# Designing a minibinder for a Streptomyces acyl carrier protein

The target was an acyl carrier protein from Streptomyces.

Target sequence: MTDTADRTAPVTAEDIRDWLADRVAFYLEVSADSIPPDVKFVEMGLDSVYAMTMCGDIEDRFELEVEPTIAWDHPTVAALTAHLHDVLGRR

Starting binder: SNLRLTIVRNMLRRLRRFARERSGPRARFMYRFYFNLLRALLEKLRRAAEDGEFRRLVERSQRELEAAEGKEDIELYIRIVEDLVRFLER

Backbone model:
Amino acid sequence: MTDTADRTAPVTAEDIRDWLADRVAFYLEVSADSIPPDVKFVEMGLDSVYAMTMCGDIEDRFELEVEPTIAWDHPTVAALTAHLHDVLGRR
Amino acid sequence: SNLRLTIVRNMLRRLRRFARERSGPRARFMYRFYFNLLRALLEKLRRAAEDGEFRRLVERSQRELEAAEGKEDIELYIRIVEDLVRFLER
Repeated sequence: MTDTADRTAPVTAEDIRDWLADRVAFYLEVSADSIPPDVKFVEMGLDSVYAMTMCGDIEDRFELEVEPTIAWDHPTVAALTAHLHDVLGRR
Repeated sequence: SNLRLTIVRNMLRRLRRFARERSGPRARFMYRFYFNLLRALLEKLRRAAEDGEFRRLVERSQRELEAAEGKEDIELYIRIVEDLVRFLER
């Protein structure tokens, strides 16, 4: 059996989701396991300062530019994951 | 401290990017957006400040920012955040 790992393989939606949950958990000082994928960031207590910080972390992790409003435009882990996966798939 | 430094470094990068690219129909909205975001950041830092020198820096920055409301003074926003970064890197 050969290892078919591809160093240029696209980032998966699962990888994006898990990474976002970890980041949100870091800002809110909770366990990543407690981050509900379908609850709005604002309802979890993610304020505008943390949302902006998340935008910067997204840019660093995925090497892309995002609008500073991205967490309001895609306001849950699930919605933001789908958006980023689509953006990363088009490049 | 890692979280605070991450926050202010990310803010500085975004302000500098906006300063280079500010034009077109979104610019007026983005000035207001960054003003309100910096206002929120300074209040978060003020509430968490345990060091008197840092608290005084934050409170001075708050006064400067409020005095500049509506003036679209991106260089002021950048200077405020640069001072915060320099303090937090010490």

All structures and binding effects described here were predicted by computation, not measured in experiments.

## Contacts along the binder's two helices

The first mutant was Arg17His + Leu37Thr + Lys44Val. On binder helix 1, Arg17 formed a salt bridge with the target's Glu59 and lay against its Glu65. On helix 2, Leu37 touched target Ser48, Val49 and Met52, while Lys44 paired with target Asp47 and touched Val49. The result was a large predicted loss, with no reliable bound arrangement. Removing positive charges and a hydrophobic contact together may explain it. The starting design remained the incumbent, the best so far.

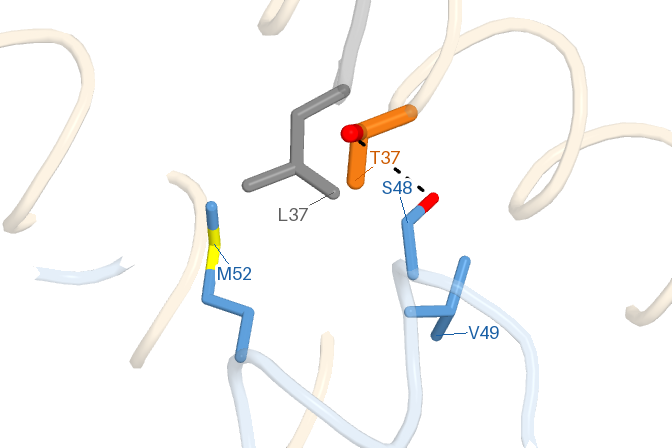
Leu37Thr beside target Ser48, Val49 and Met52, with the old side chain gray, the new one orange and target residues blue. Dashes in these pictures mark polar contacts in a single prediction; the text goes by what most predictions agree on, which may be fewer bonds.

Next came Asn10Thr + Glu21Arg + Leu41Ala. Asn10 touched target Gly56 and hydrogen-bonded to target Asp57 and the Thr53 backbone. Glu21 sat near the target's like-charged Glu65, and Leu41 touched its Val49. This mutant was predicted to bind more tightly and became the incumbent. Arg21 formed a salt bridge with Glu65, Ala41 still reached Val49, and binder Thr10 and Met11 met target Met52. Turning repulsion into attraction plausibly helped, though no change was tested alone.

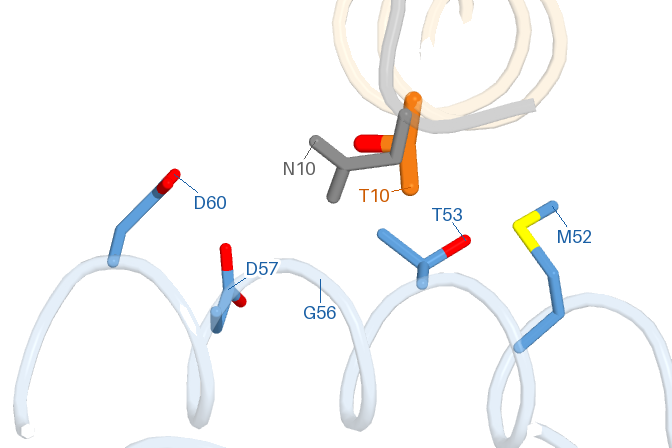
Asn10Thr with target Met52, Thr53, Gly56, Asp57 and Asp60.

Leu37Phe + Lys44Leu altered helix 2, where Leu37 touched target Ser48 and Met52, and Lys44 bridged to target Asp47 while lying along Val49 and Tyr50. Weaker binding was predicted, and both changes were dropped. Phe37 contacted Val49 and Met52; Leu44 kept the hydrophobic contacts but could not pair with Asp47. The missing charge or the bulkier ring could have been responsible.

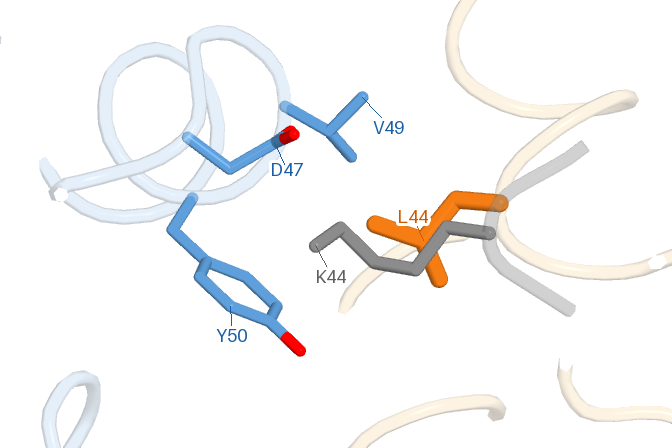
Lys44Leu with target Asp47, Val49 and Tyr50.

In Asn2Ala + Phe29Asp, the helix 1 residue Asn2 had no lasting target contact, while Phe29 on helix 2 touched the target's loop residue Thr69. A predicted gain made this the incumbent. Ala2 rested against target Phe26, Asp29 had no stable partner, and some binder contacts with target Pro68 and Trp72 disappeared. The methyl group against an aromatic ring may have contributed, but credit could not be divided.

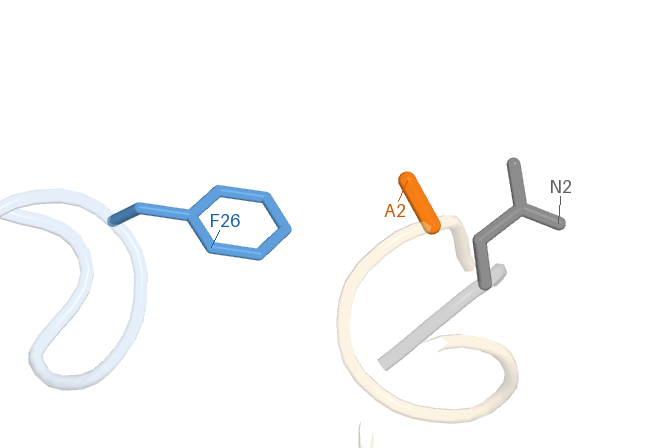
Asn2Ala with target Phe26.

Thr10Leu enlarged a side chain touching target Met52 and Thr53. Predicted binding was essentially unchanged, so the incumbent stayed. Leu10 touched Thr53 and Gly56 instead. Binder Phe33 regained target Trp72, while binder Leu3 lost target Phe26 and Tyr27, suggesting that gains and losses offset each other.

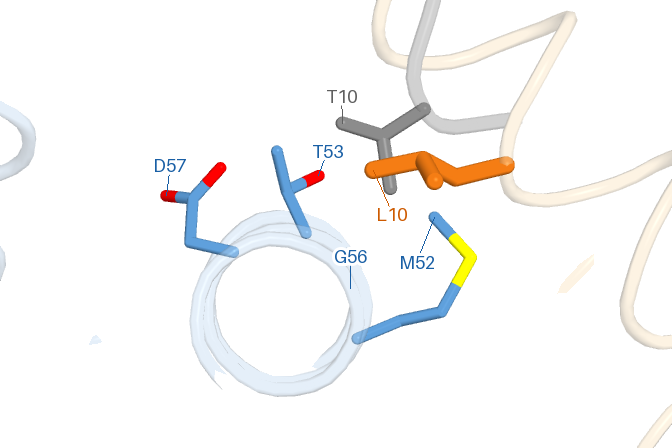
Thr10Leu with target Met52, Thr53, Gly56 and Asp57.

## The target's surface around Val49 and Phe26

Lys44Ile replaced only the lysine that paired with target Asp47 and lay along Val49 and Tyr50. The mutant was predicted to bind far more weakly and was discarded. No dependable complex emerged. Lysine offers a nonpolar stem and a charged tip, and since valine, leucine and isoleucine all appeared in losing mutants, the tip probably mattered.

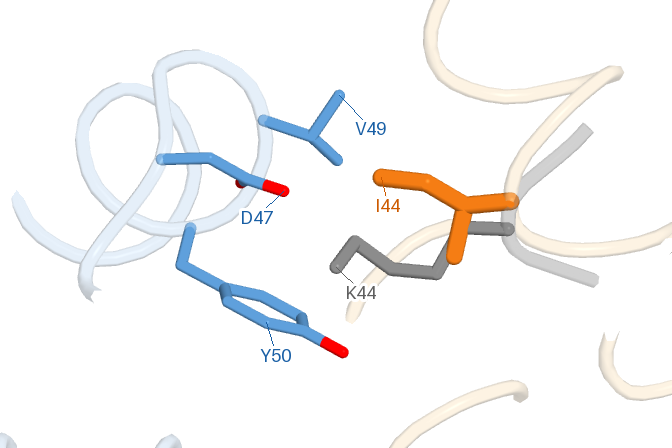
Lys44Ile with target Asp47, Val49 and Tyr50.

Thr10Val + Leu37Arg changed the threonine touching target Met52 and Thr53 and the leucine touching target Ser48, Val49 and Met52. A large predicted loss left the incumbent in place. Val10 retained only Thr53, and Arg37 lost Val49. Burying a charge against a mostly nonpolar patch was a likely cost, although the valine may have contributed.

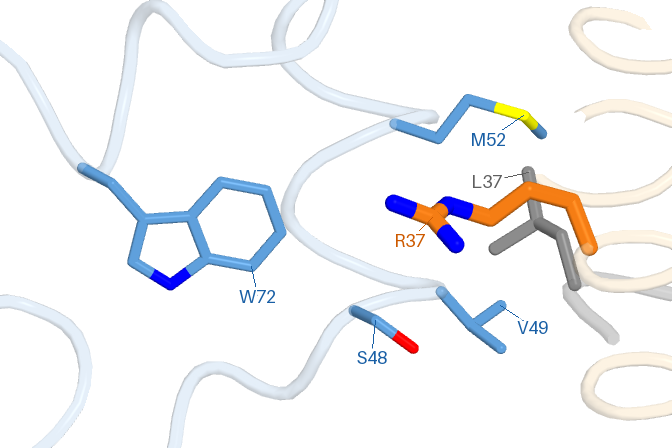
Leu37Arg with target Ser48, Val49, Met52 and Trp72.

Leu3Ile swapped isomers near the start of helix 1, where leucine met the target's aromatic Phe26, Tyr27 and Tyr50. It was predicted to bind more weakly and was not kept. Ile3 touched the same rings, though binder Leu37 lost target Val49. The contacts explained little; branching next to the backbone may have fitted less well.

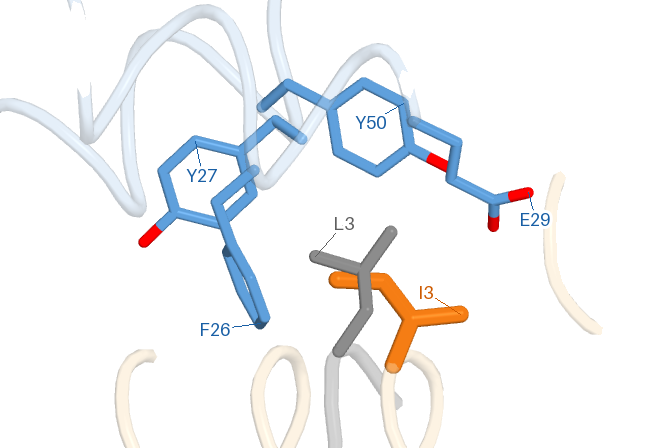
Leu3Ile with target Phe26, Tyr27, Glu29 and Tyr50.

Leu3Gln + Met11Tyr changed that same leucine among the aromatic rings, along with the helix 1 methionine touching target Met52. The predicted loss was large, and the pair was rejected. Gln3 hydrogen-bonded to target Glu29 and the Phe26 backbone and kept Tyr50, but lost Tyr27. Tyr11 still touched Met52. Polar bonds may have been a poor exchange for nonpolar packing, or the tyrosine may have disturbed its neighbors.

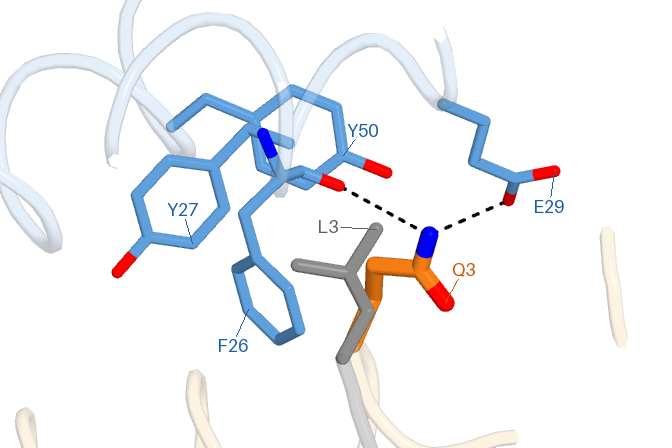
Leu3Gln with target Phe26, Tyr27, Glu29 and Tyr50.

Ala2Asp put a carboxylate where alanine touched target Phe26. This brought a predicted loss, so alanine stayed. Like the original asparagine, Asp2 made no persistent contact, suggesting that the ring preferred a nonpolar neighbor.

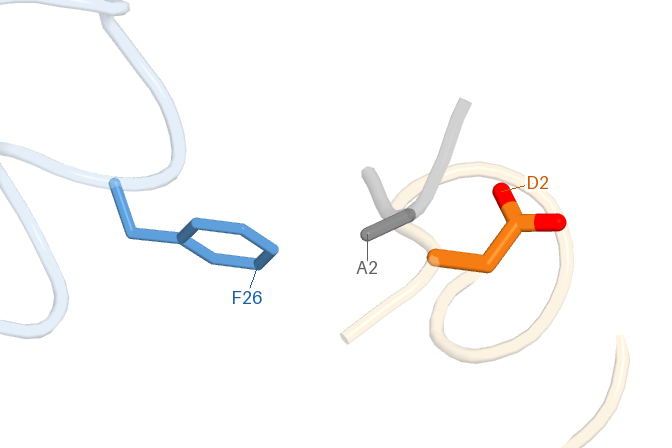
Ala2Asp with target Phe26.

## The target's helix from Met52 to Asp60

Arg14Phe replaced a helix 1 arginine that touched target Met52, formed a salt bridge with Glu59 and hydrogen-bonded to the Val66 backbone. The mutant was predicted to bind much more tightly and became the incumbent. Phe14 nestled among target Met52, Cys55, Gly56, Glu59 and Pro68. Binder Arg13 took up a salt bridge with Glu59, and binder Met30 and Phe33 reached target Thr69. The ring probably filled a largely nonpolar hollow, left open by glycine's lack of a side chain, while neighboring arginines satisfied the acid.

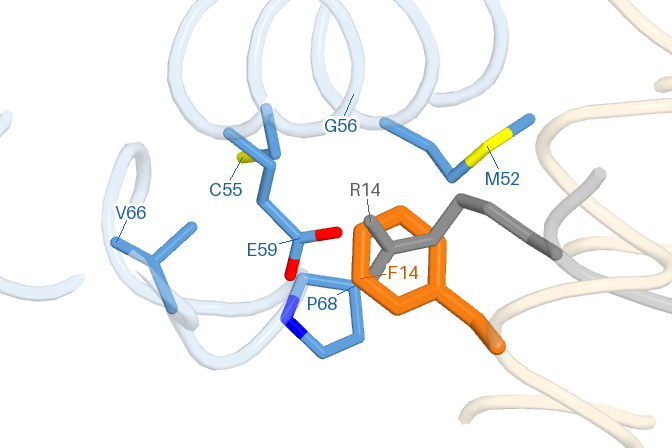
Arg14Phe with target Met52, Cys55, Gly56, Glu59, Val66 and Pro68.

Arg13Met changed the adjacent binder residue, which paired with target Glu59 and Asp60. No clear gain or loss was predicted, and arginine was retained. Met13 only grazed Glu59, and binder Phe14 lost target Gly56. These salt bridges apparently added little, perhaps because water competed for the charges.

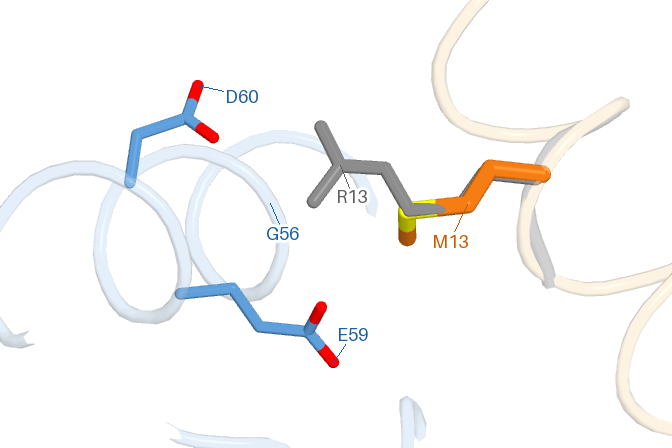
Arg13Met with target Gly56, Glu59 and Asp60.

## Side chains facing the target's Val49, Tyr50 and Met52

Leu3Met returned to the leucine, now touching target Tyr27 and Tyr50. Predicted binding held level, and the incumbent stood. Met3 also reached target Phe26, while binder Leu37 lost target Val49. Methionine, like leucine, is nonpolar and unbranched next to the backbone, which might explain why it was tolerated when isoleucine was not.

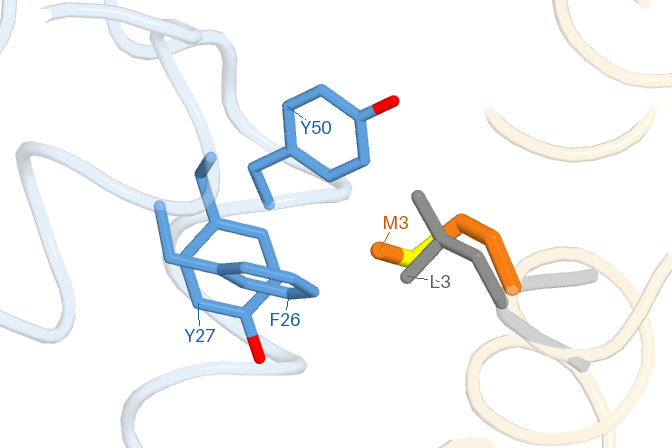
Leu3Met with target Phe26, Tyr27 and Tyr50.

Leu37Val shortened the side chain against target Ser48, Val49 and Met52. It was predicted to bind about as well and was not adopted. Val37 lost Ser48 but kept Val49 and Met52, suggesting that these hydrophobic partners mattered more.

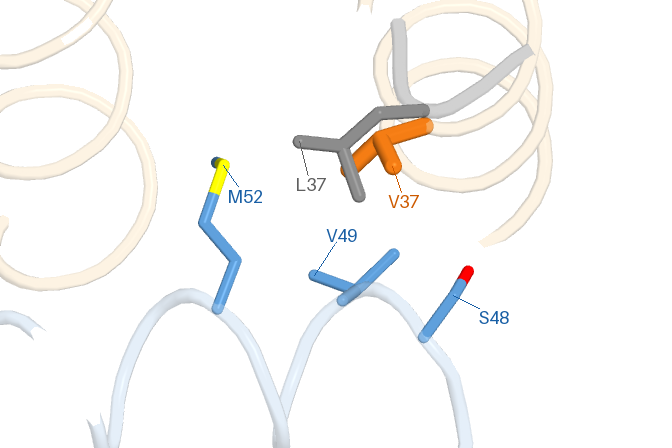
Leu37Val with target Ser48, Val49 and Met52.

Ile7Val trimmed a helix 1 residue touching target Val49. The prediction was again neutral, so isoleucine remained. Val7 contacted Val49 and target Tyr50, so the smaller side chain seemed sufficient to cover this spot.

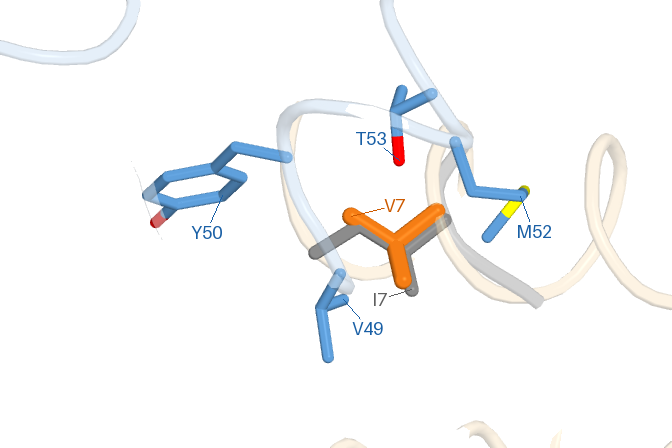
Ile7Val with target Val49, Tyr50, Met52 and Thr53.

Thr10Lys + Met11Phe + Ala40Glu changed two residues touching target Met52 and a helix 2 alanine that only brushed target Ser48 and Val49. Predicted binding hardly moved, and none was carried forward. Lys10 touched target Gly56 and bridged to Asp57 and Asp60, Phe11 kept Met52, and Glu40 hydrogen-bonded to Ser48. The new polar bonds may have only repaid the cost of shedding water, or the changes may have cancelled out.

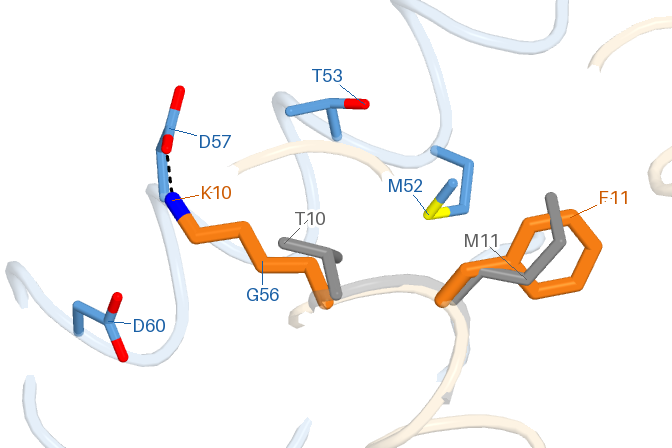
Thr10Lys + Met11Phe with target Met52, Thr53, Gly56, Asp57 and Asp60.

## The interface as a whole

The best design carried Asn2Ala + Asn10Thr + Arg14Phe + Glu21Arg + Phe29Asp + Leu41Ala. It was predicted to bind far more tightly than the start, with a confidently modelled interface.

Final binder: SALRLTIVRTMLRFLRRFARRRSGPRARDMYRFYFNLLRAALEKLRRAAEDGEFRRLVERSQRELEAAEGKEDIELYIRIVEDLVRFLER

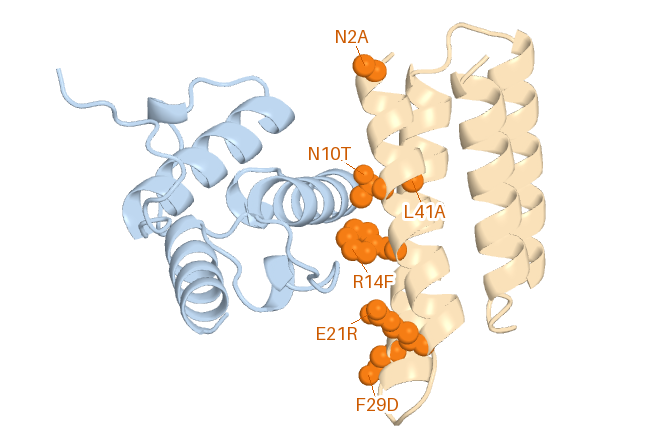
The final complex, with the target pale blue, the binder pale orange and side chains differing from the start as orange spheres.

The predictions favored a nonpolar core bordered by positive charge. The clearest preferences were an aromatic ring at binder position 14, between target Met52, Gly56 and Pro68, and lysine at binder position 44, beside target Asp47. The target's aromatic cluster suited leucine or methionine at binder position 3 and alanine over aspartate at position 2. Its Val49 and Met52 patch accepted medium-sized aliphatic residues at binder positions 7 and 37.

Binder Arg17 and Arg21 complemented target Glu59 and Glu65, though neither was tested alone, while binder positions 10 and 13 were more forgiving. The predictions argued against hydrophobic replacements for binder Lys44, isoleucine at position 3 and, less certainly, polar residues at positions 3 and 37. Extra salt bridges and hydrogen bonds did not reliably bring a predicted gain; matching each side chain to its patch of the target appeared to count for more.